# Shaping a minibinder against a Mailhella esterase

The target is a GDSL-type esterase/lipase family protein from Mailhella: MAAKRLLCFGDSNTYGWQATLEGPALRYPRALRWTGRLSDMLGPDWEVVEEGLGGRTLRDHFTVGSGLAVPGAGLCAKDYLPACLLSHLPLDAVVIMLGSNDMKSALNRSAESIAEGMGELADMVLSFPWEGVLDYPHPALILVSPPYIGERKMRLAGERYKGAPEKSRALAALYRQVAEDKGAAFLDAAHAVGGSPFGEAHGEDGMHLNEADHAALAAALFEKMRAVFS

The starting design is an 87-residue minibinder: GKKEQDDLELLLKKLGYSQAILDLLDEEDKKKSKEFRKVAKKFRKAARKSNRDNSLEAFEEAKKLRRKMFKILLGDKEPGYNENNDV

Computed backbone of the complex, before any changes:
């Protein structure tokens, strides 16, 4: 029997960006980033497809930050996700963790506006019209609210993330409501990673997951997958 | 010289160093630049191997070499904001 297929769609925290203040970032190797850990936990009955890219937002073409040119259209999930889904069919499940980049001050989005964007992506996953040509069923969907933006990130880059602490803490309840409305599952990554400070990403820059966060998120998503596919 | 300084800044930008880190640099000497480039070459190899081979050993080596690169450039200076992490 062919393996079931899970698409992990997200930003730098799905890519496995290993942030540092002291120089160039690295990428966590597959064994350490949550997508690879989850793949190992799910075993050979599942094939994990990774679609994480740093800077990705739900609905914006804004490119922020490094001296590296990052493709704008590939960073707008609304523009890319239909092609992404079609390229990877058949899919049995999709996990989306996005929203952190949408909180950047320059984008001026409320938590409610960010959640509306996640609802649009949910519609794409659950009902995008590919039948008649490919005749595959739509996958199950898990929406993941990202870790909180907190004092460490604000101390380092507060002007770029003005208002983000409140938005990040509001997002879980909003995404849970989107999931309920659309018939998707929901996971709160802030609660999954826990730790101290609670619910923030514990990497050096206060936005990117450290190794323990990646492990905790993978474990929580594994349990969510078991619940969905029980 | 100035050409060597300009070449080093280009390398640092290509490696992914932030402008904030570049702004912290003291006037470069030739020994700093030569030692840094040697370590940076090893860092790039380890970073590629870490992911190509899913090698935890190479990942740890890359992190070690990255810290060594920082020490060569900035000594005990405190790192700060790194805009390259705004991804």
């Amino acid at each position: 029997m062919a393996a079931k297929r899970l698409l992990c769609f997200g930003d730098s925290n799905t890519y496995g960006w290993q942030a540092t203040l002291e120089g160039p970032a690295l990428r966590y190797p597959r064994a350490l980033r949550w997508t690879g850990r989850l793949s190992d936990m799910l075993g050979p009955d599942w094939e994990v497809v990774e679609e994480g890219l740093g800077g990705r937002t739900l609905r914006d073409h804004f490119t922020v930050g490094s001296g590296l040119a990052v493709p704008g259209a590939g960073l707008c999930a609304k523009d890319y996700l239909p092609a992404c889904l079609l390229s990877h069919l058949p899919l049995d499940a999709v996990v989306i963790m996005l929203g952190s980049n949408d909180m950047k001050s320059a984008l001026n989005r409320s938590a409610e506006s960010i959640a509306e964007g996640m609802g649009e992506l949910a519609d794409m996953v659950l009902s995008f019209p590919w039948e008649g040509v490919l005749d595959y069923p739509h996958p199950a969907l898990i929406l993941v609210s990202p870790p909180y933006i907190g004092e460490r990130k604000m101390r380092l880059a507060g002007e770029r993330y003005k208002g983000a602490p409140e938005k990040s803490r509001a997002l879980a309840a909003l995404y849970r409501q989107v999931a309920e409305d659309k018939g998707a599952a929901f996971l709160d990554a802030a609660h999954a990673v826990g730790g101290s400070p609670f619910g923030e990403a514990h990497g050096e820059d206060g936005m990117h997951l450290n190794e323990a966060d990646h492990a905790a998120l993978a474990a929580a998503l594994f349990e969510k997958m078991r619940a969905v596919f029980s | 010289g100035k050409k060597e300084q300009d070449d080093l800044e280009l390398l640092l930008k290509k490696l992914g160093y932030s402008q904030a880190i570049l702004d912290l640099l003291d006037e470069e000497d030739k020994k700093k630049s030569k030692e840094f480039r040697k370590v940076a070459k090893k860092f790039r190899k380890a970073a590629r191997k870490s992911n190509r081979d899913n090698s935890l050993e190479a990942f740890e080596e890359a992190k070690k070499l990255r810290r060594k690169m920082f020490k060569i450039l900035l000594g005990d200076k405190e790192p700060g904001y790194n805009e390259n992490n705004d991804v």

The site centers on a target loop running from W17 to P29, where nonpolar L21, P24 and L26 surround acidic E22. The binder's third and fourth helices lie against this loop, while its C-terminal tail reaches toward the target's S12, W17 and basic K153 and R160.

All structures and outcomes here are computed predictions of the interface, not measurements. Mutations always refer to the binder, and each mutant is built from the best design so far and compared with it.

## The tail and an outlying loop

Y81D changes a tail tyrosine that rests against the target's A157 and R160 and hydrogen-bonds to that arginine. Computed binding goes up, and the mutation is kept. The aspartate touches target L156 and forms a salt bridge with R160. That charge pairing probably explains the gain, which comes even though binder N51 loses its hold on target R27 and R33.

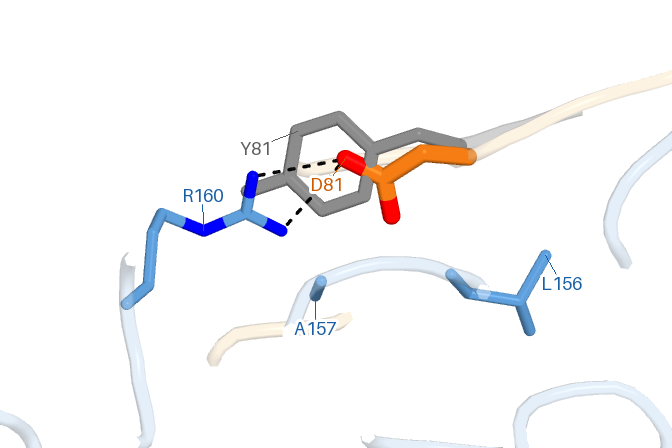
Y81D is shown with the old side chain in gray, the new one in orange, and target L156, A157 and R160 in blue. These views use one predicted model apiece and draw its polar contacts as dashes; a bond that most other predictions lack is treated as absent in the text.

E27Y replaces a loop glutamate that has no lasting contact with the target. The predicted effect is positive, so Y27 carries forward alongside D81. The tyrosine makes no stable contact either, leaving the gain unexplained.

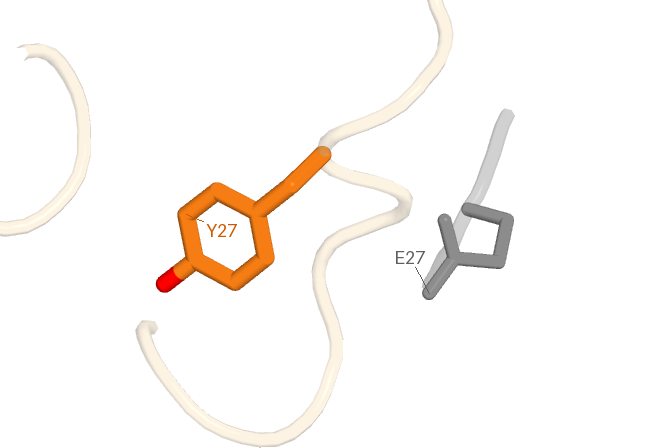
E27Y is shown with the old binder laid onto the new pose and no target residue near enough to draw.

## Helix 3 and the loops along the site

F43Y adds a hydroxyl to a helix 3 ring that sits against target P24 and L26. Computed binding is about the same, and F43 stays. Tyrosine touches the same residues, suggesting that the shared ring does the work.

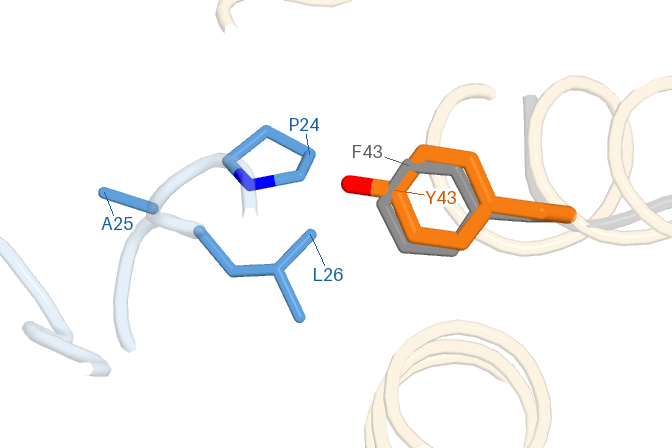
F43Y appears beside target P24, A25 and L26.

S50D+E83T+V87N alters helix 3 and the tail. Binder S50 grazes target R27 and P29, and binder E83 grazes target G65 and R160. The terminal valine nestles against target S12, W17 and G54, with its backbone hydrogen-bonded to S12 and H208.

This mutant underperforms in silico and is dropped. D50 remains peripheral and T83 has no steady partner, while N87 moves over to target S66. The salt bridge from binder D81 to target R160 also disappears. Trading a well-seated valine for a polar amide is a plausible cause, though the mutations are not tested separately.

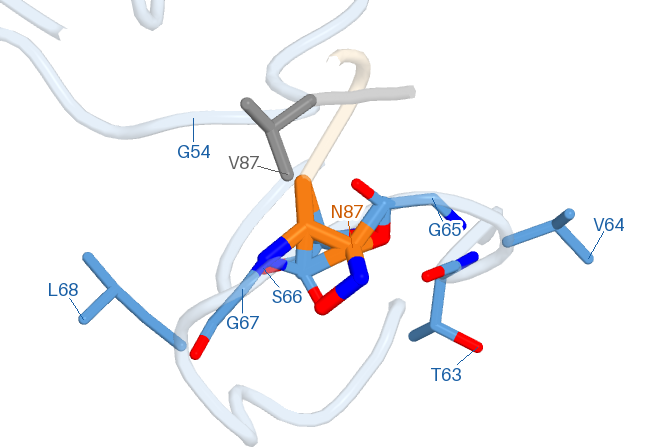
V87N is shown with target G54 and the stretch from T63 to L68.

In Y17P+A47V+S50E, the original loop tyrosine covers target G23 and P24. On helix 3, the alanine brushes target L26 and the serine brushes target R27 and P29. The modelled interaction gets much weaker, and none of the mutations is kept. P17 has no stable contact, V47 still only brushes the target, and E50 leans on target P29. Losing the ring and constraining the loop with proline may both hurt, but the other mutations could contribute.

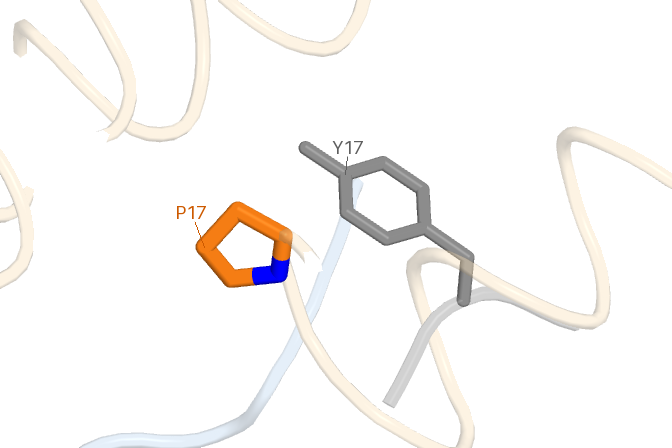
Y17P is shown with the old binder overlaid on the new pose and no target residue within drawing range.

L74M+P79A+G80P involves helix 4 and the start of the tail. The leucine has no regular target partner, the proline lies against target L21 and E22, and the glycine skims target L21 and L156. The mutant is expected to be a stronger binder and becomes the best design so far. A79 keeps the old proline's contacts, P80 skims target L21, and M74 stays off the interface. Moving the proline may favor a useful tail shape, but the contacts neither explain the gain nor single out a mutation.

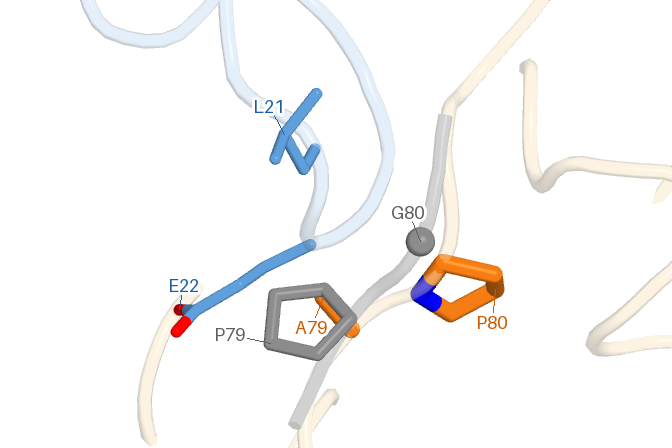
P79A and G80P appear next to target L21 and E22.

D86S replaces a tail aspartate that forms salt bridges with target K153 and R160, hydrogen-bonds to Y161, and bonds to K104 through its own backbone. Computed binding goes down, so D86 stays. Serine only brushes target V64 and G65, and binder N85 lets go of target W17 and A19. The negative charge appears to anchor this stretch of tail on the basic patch.

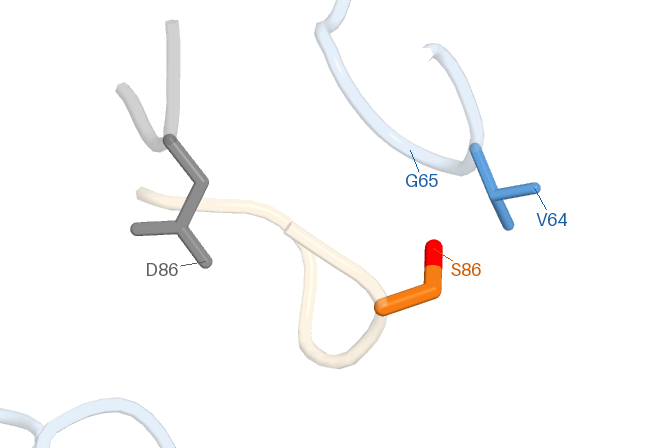
D86S is shown with target V64 and G65, the old binder laid onto the new pose.

## Around the target's E22 and P24

L15R puts a charged side chain on helix 1, where leucine rests on target P24. The predicted effect is negative, and leucine is retained. Arginine makes only glancing contact with the proline, whose nonpolar ring offers nothing to pair with a charge.

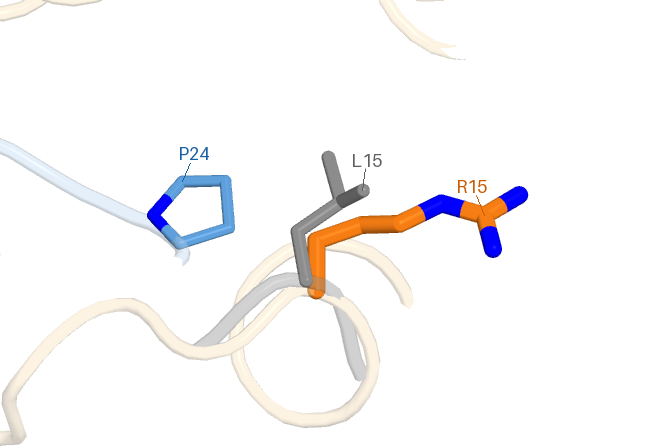
L15R is shown with target P24.

L15V swaps the same leucine at target P24 for a shorter nonpolar residue. The modelled interaction gets weaker, and the mutation is discarded. Valine still touches the proline, so a lost contact cannot be the reason. Leucine's shape may fit better, and valine's branching near the backbone is generally less comfortable in a helix.

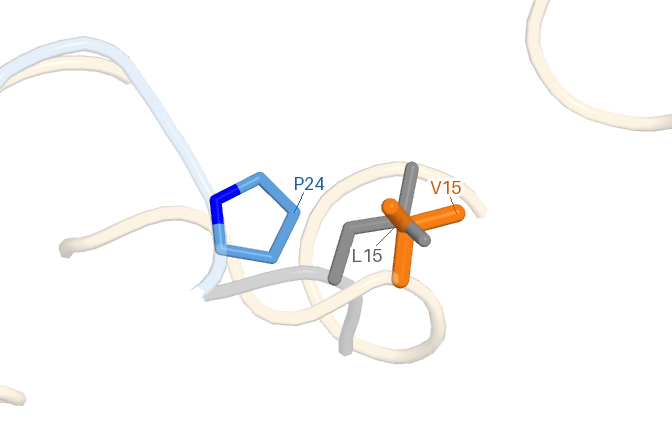
L15V appears alongside target P24.

R67K changes a helix 4 arginine that lies along target E22 and forms a salt bridge with it. Computed binding holds about level, and R67 remains. Lysine hardly reaches the glutamate, while binder V87 picks up target L68. The salt bridge may contribute little, or the new contact may offset its loss.

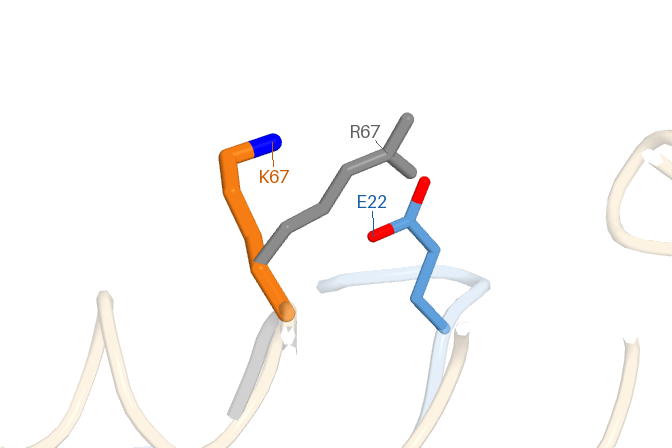
R67K is shown with target E22.

G16D adds an acid at a loop glycine that lightly touches target G23 and P24. This mutant is expected to be a weaker binder and is set aside. The aspartate grazes target S66 instead, and binder R67 no longer lies along target E22. The loop may depend on glycine's small size or backbone freedom.

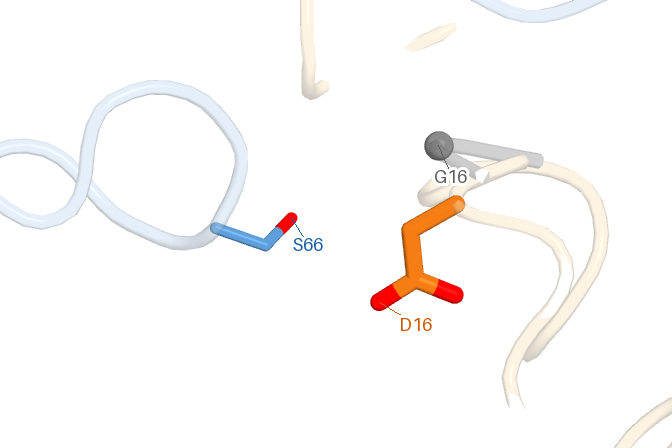
G16D appears with target S66.

## The edges of the interface

N84S shortens a tail residue that just reaches target W17. It underperforms in silico, so N84 stays. The serine's backbone gains a hydrogen bond to target R160, which does not explain the decline. An added bond is no guarantee of a better prediction.

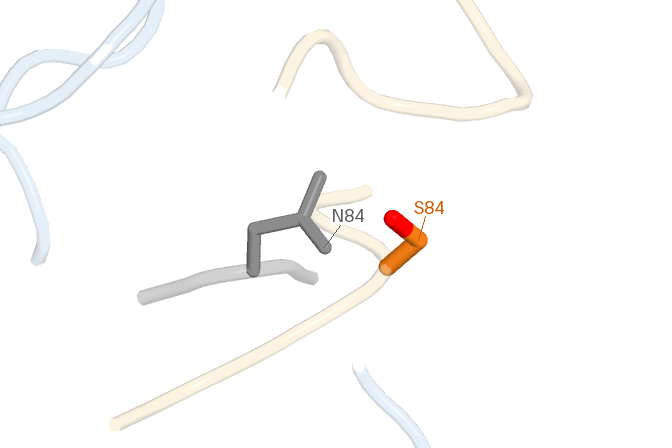
N84S is shown with the old binder laid onto the new pose and no target residue close enough to include.

N51D+N54D+L56V spans the turn between helices 3 and 4. At this stage, binder N51 grazes target R27, N54 touches target R30 and hydrogen-bonds to its backbone, and L56 sits against target P29 and L32. The predicted effect is neutral, and the mutations are not adopted. D51 and V56 preserve the earlier contacts, as does D54, which adds a salt bridge to target R33. The cost of stripping water from the charges, or the accompanying mutations, may cancel any benefit.

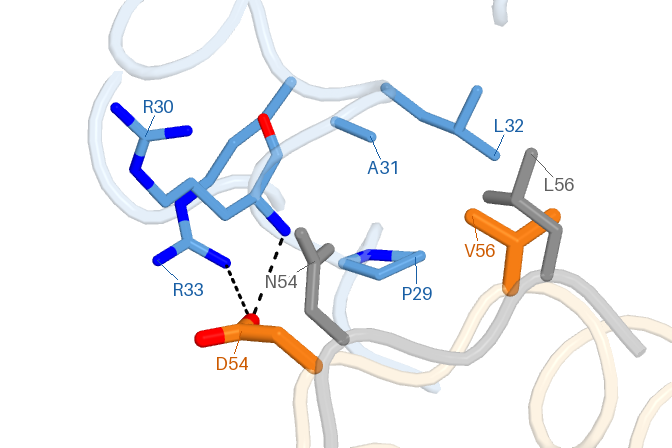
N54D and L56V are shown with the target stretch from P29 to R33.

## The side chains surrounding the target's P24

F43W enlarges the helix 3 ring that meets target P24 and L26. The modelled interaction is essentially unchanged, and phenylalanine stays. Tryptophan holds the same partners, while binder M69 takes over from binder L15 in touching the proline. Together with F43Y, this suggests that the position accepts aromatic rings of different sizes.

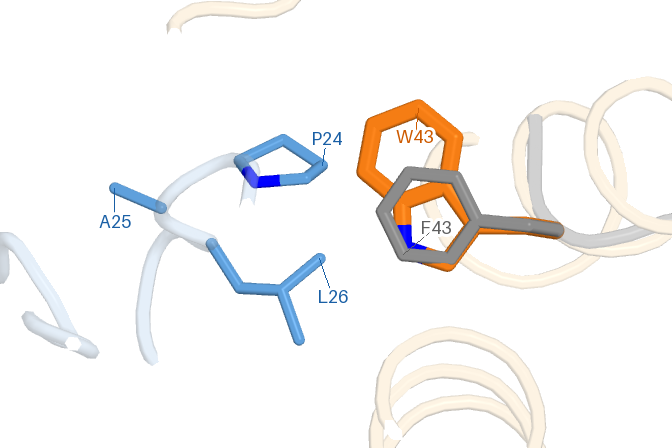
F43W appears with target P24, A25 and L26.

L15Y places a ring where the helix 1 leucine touches target P24. Computed binding drops, and the mutation is not kept. Tyrosine finds no lasting contact. With charged, shorter and bulkier replacements all faring worse, the position seems to favor leucine's particular size and shape.

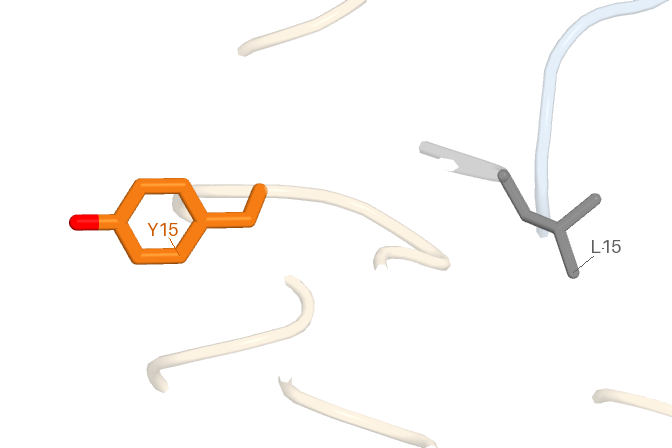
L15Y is shown with the old binder overlaid on the new pose and no target residue near enough to draw.

M69Y replaces a helix 4 methionine that only brushes target P24. The predicted effect is strongly negative, so M69 stays. Tyrosine makes no steady target contact, and binder L15 loses the proline. F43W tolerates that same loss, so it is unlikely to be the whole story. A rigid ring may crowd the binder's own side chains where flexible methionine fits.

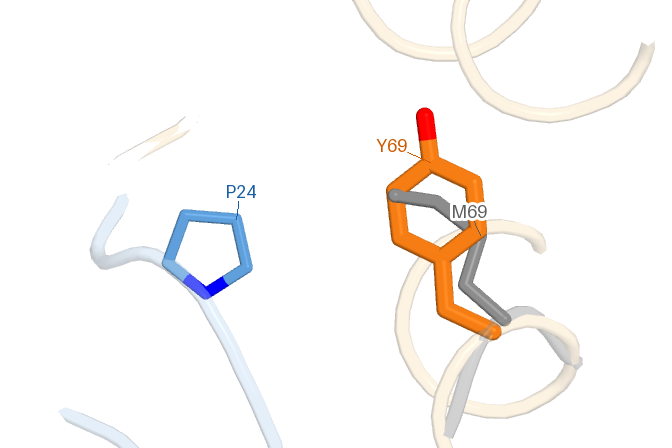
M69Y is shown with target P24.

Y17H puts a smaller, more polar ring in place of the loop tyrosine over target G23 and P24. The mutant underperforms in silico and is dropped. Histidine keeps the same partners, so the contacts give no clear cause. Tyrosine's broader face may cover this patch better, which would also fit the mutant containing Y17P.

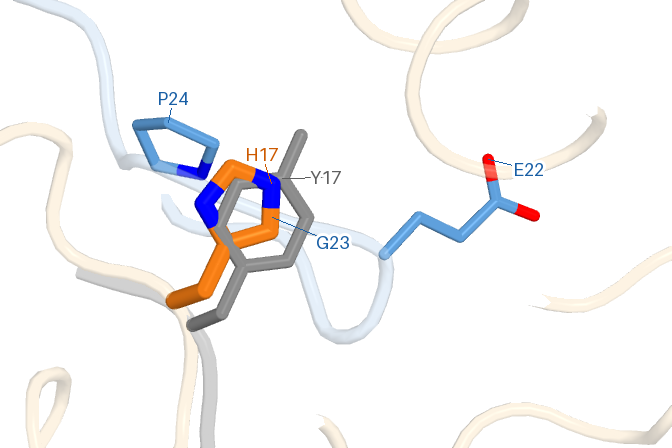
Y17H appears beside target E22, G23 and P24.

## The whole interface

The best design overall carries E27Y+L74M+P79A+G80P+Y81D: GKKEQDDLELLLKKLGYSQAILDLLDYEDKKKSKEFRKVAKKFRKAARKSNRDNSLEAFEEAKKLRRKMFKILMGDKEAPDNENNDV

It is expected to be a much stronger binder than the starting design, and its interface is predicted with confidence.

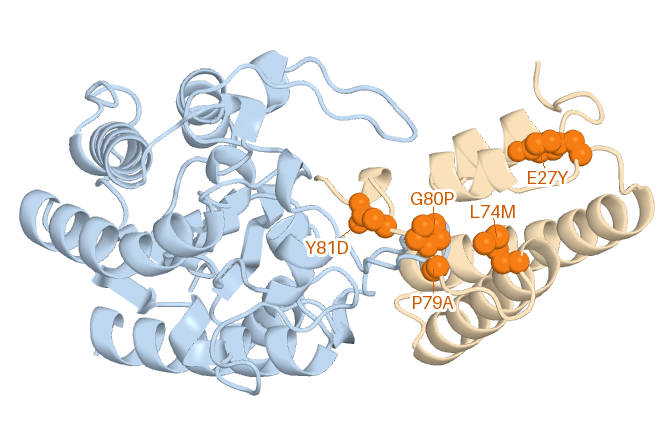
The final complex is shown with the target in pale blue, the binder in pale orange, and side chains that differ from the start as orange spheres.

The predictions favor a close-fitting, largely nonpolar surface around the target's P24 and L26. On the binder, that means leucine at 15, glycine at 16, tyrosine at 17, an aromatic ring at 43, and methionine over tyrosine at 69. Binder F59 and R66 also engage this target loop extensively, although neither is tested by mutation. Opposite target E22, arginine and lysine serve about equally at binder position 67.

In the tail, the predictions favor aspartate at 81 and 86, facing the basic patch formed by target K153 and R160. Binder N85 and V87 seat the tail's end near target W17, though the case for valine rests on a combined mutant. The changes to avoid are removing the charge at binder position 86, swapping N84 for serine, adding charge at 15 or 16, and putting a bulky ring at 15 or 69.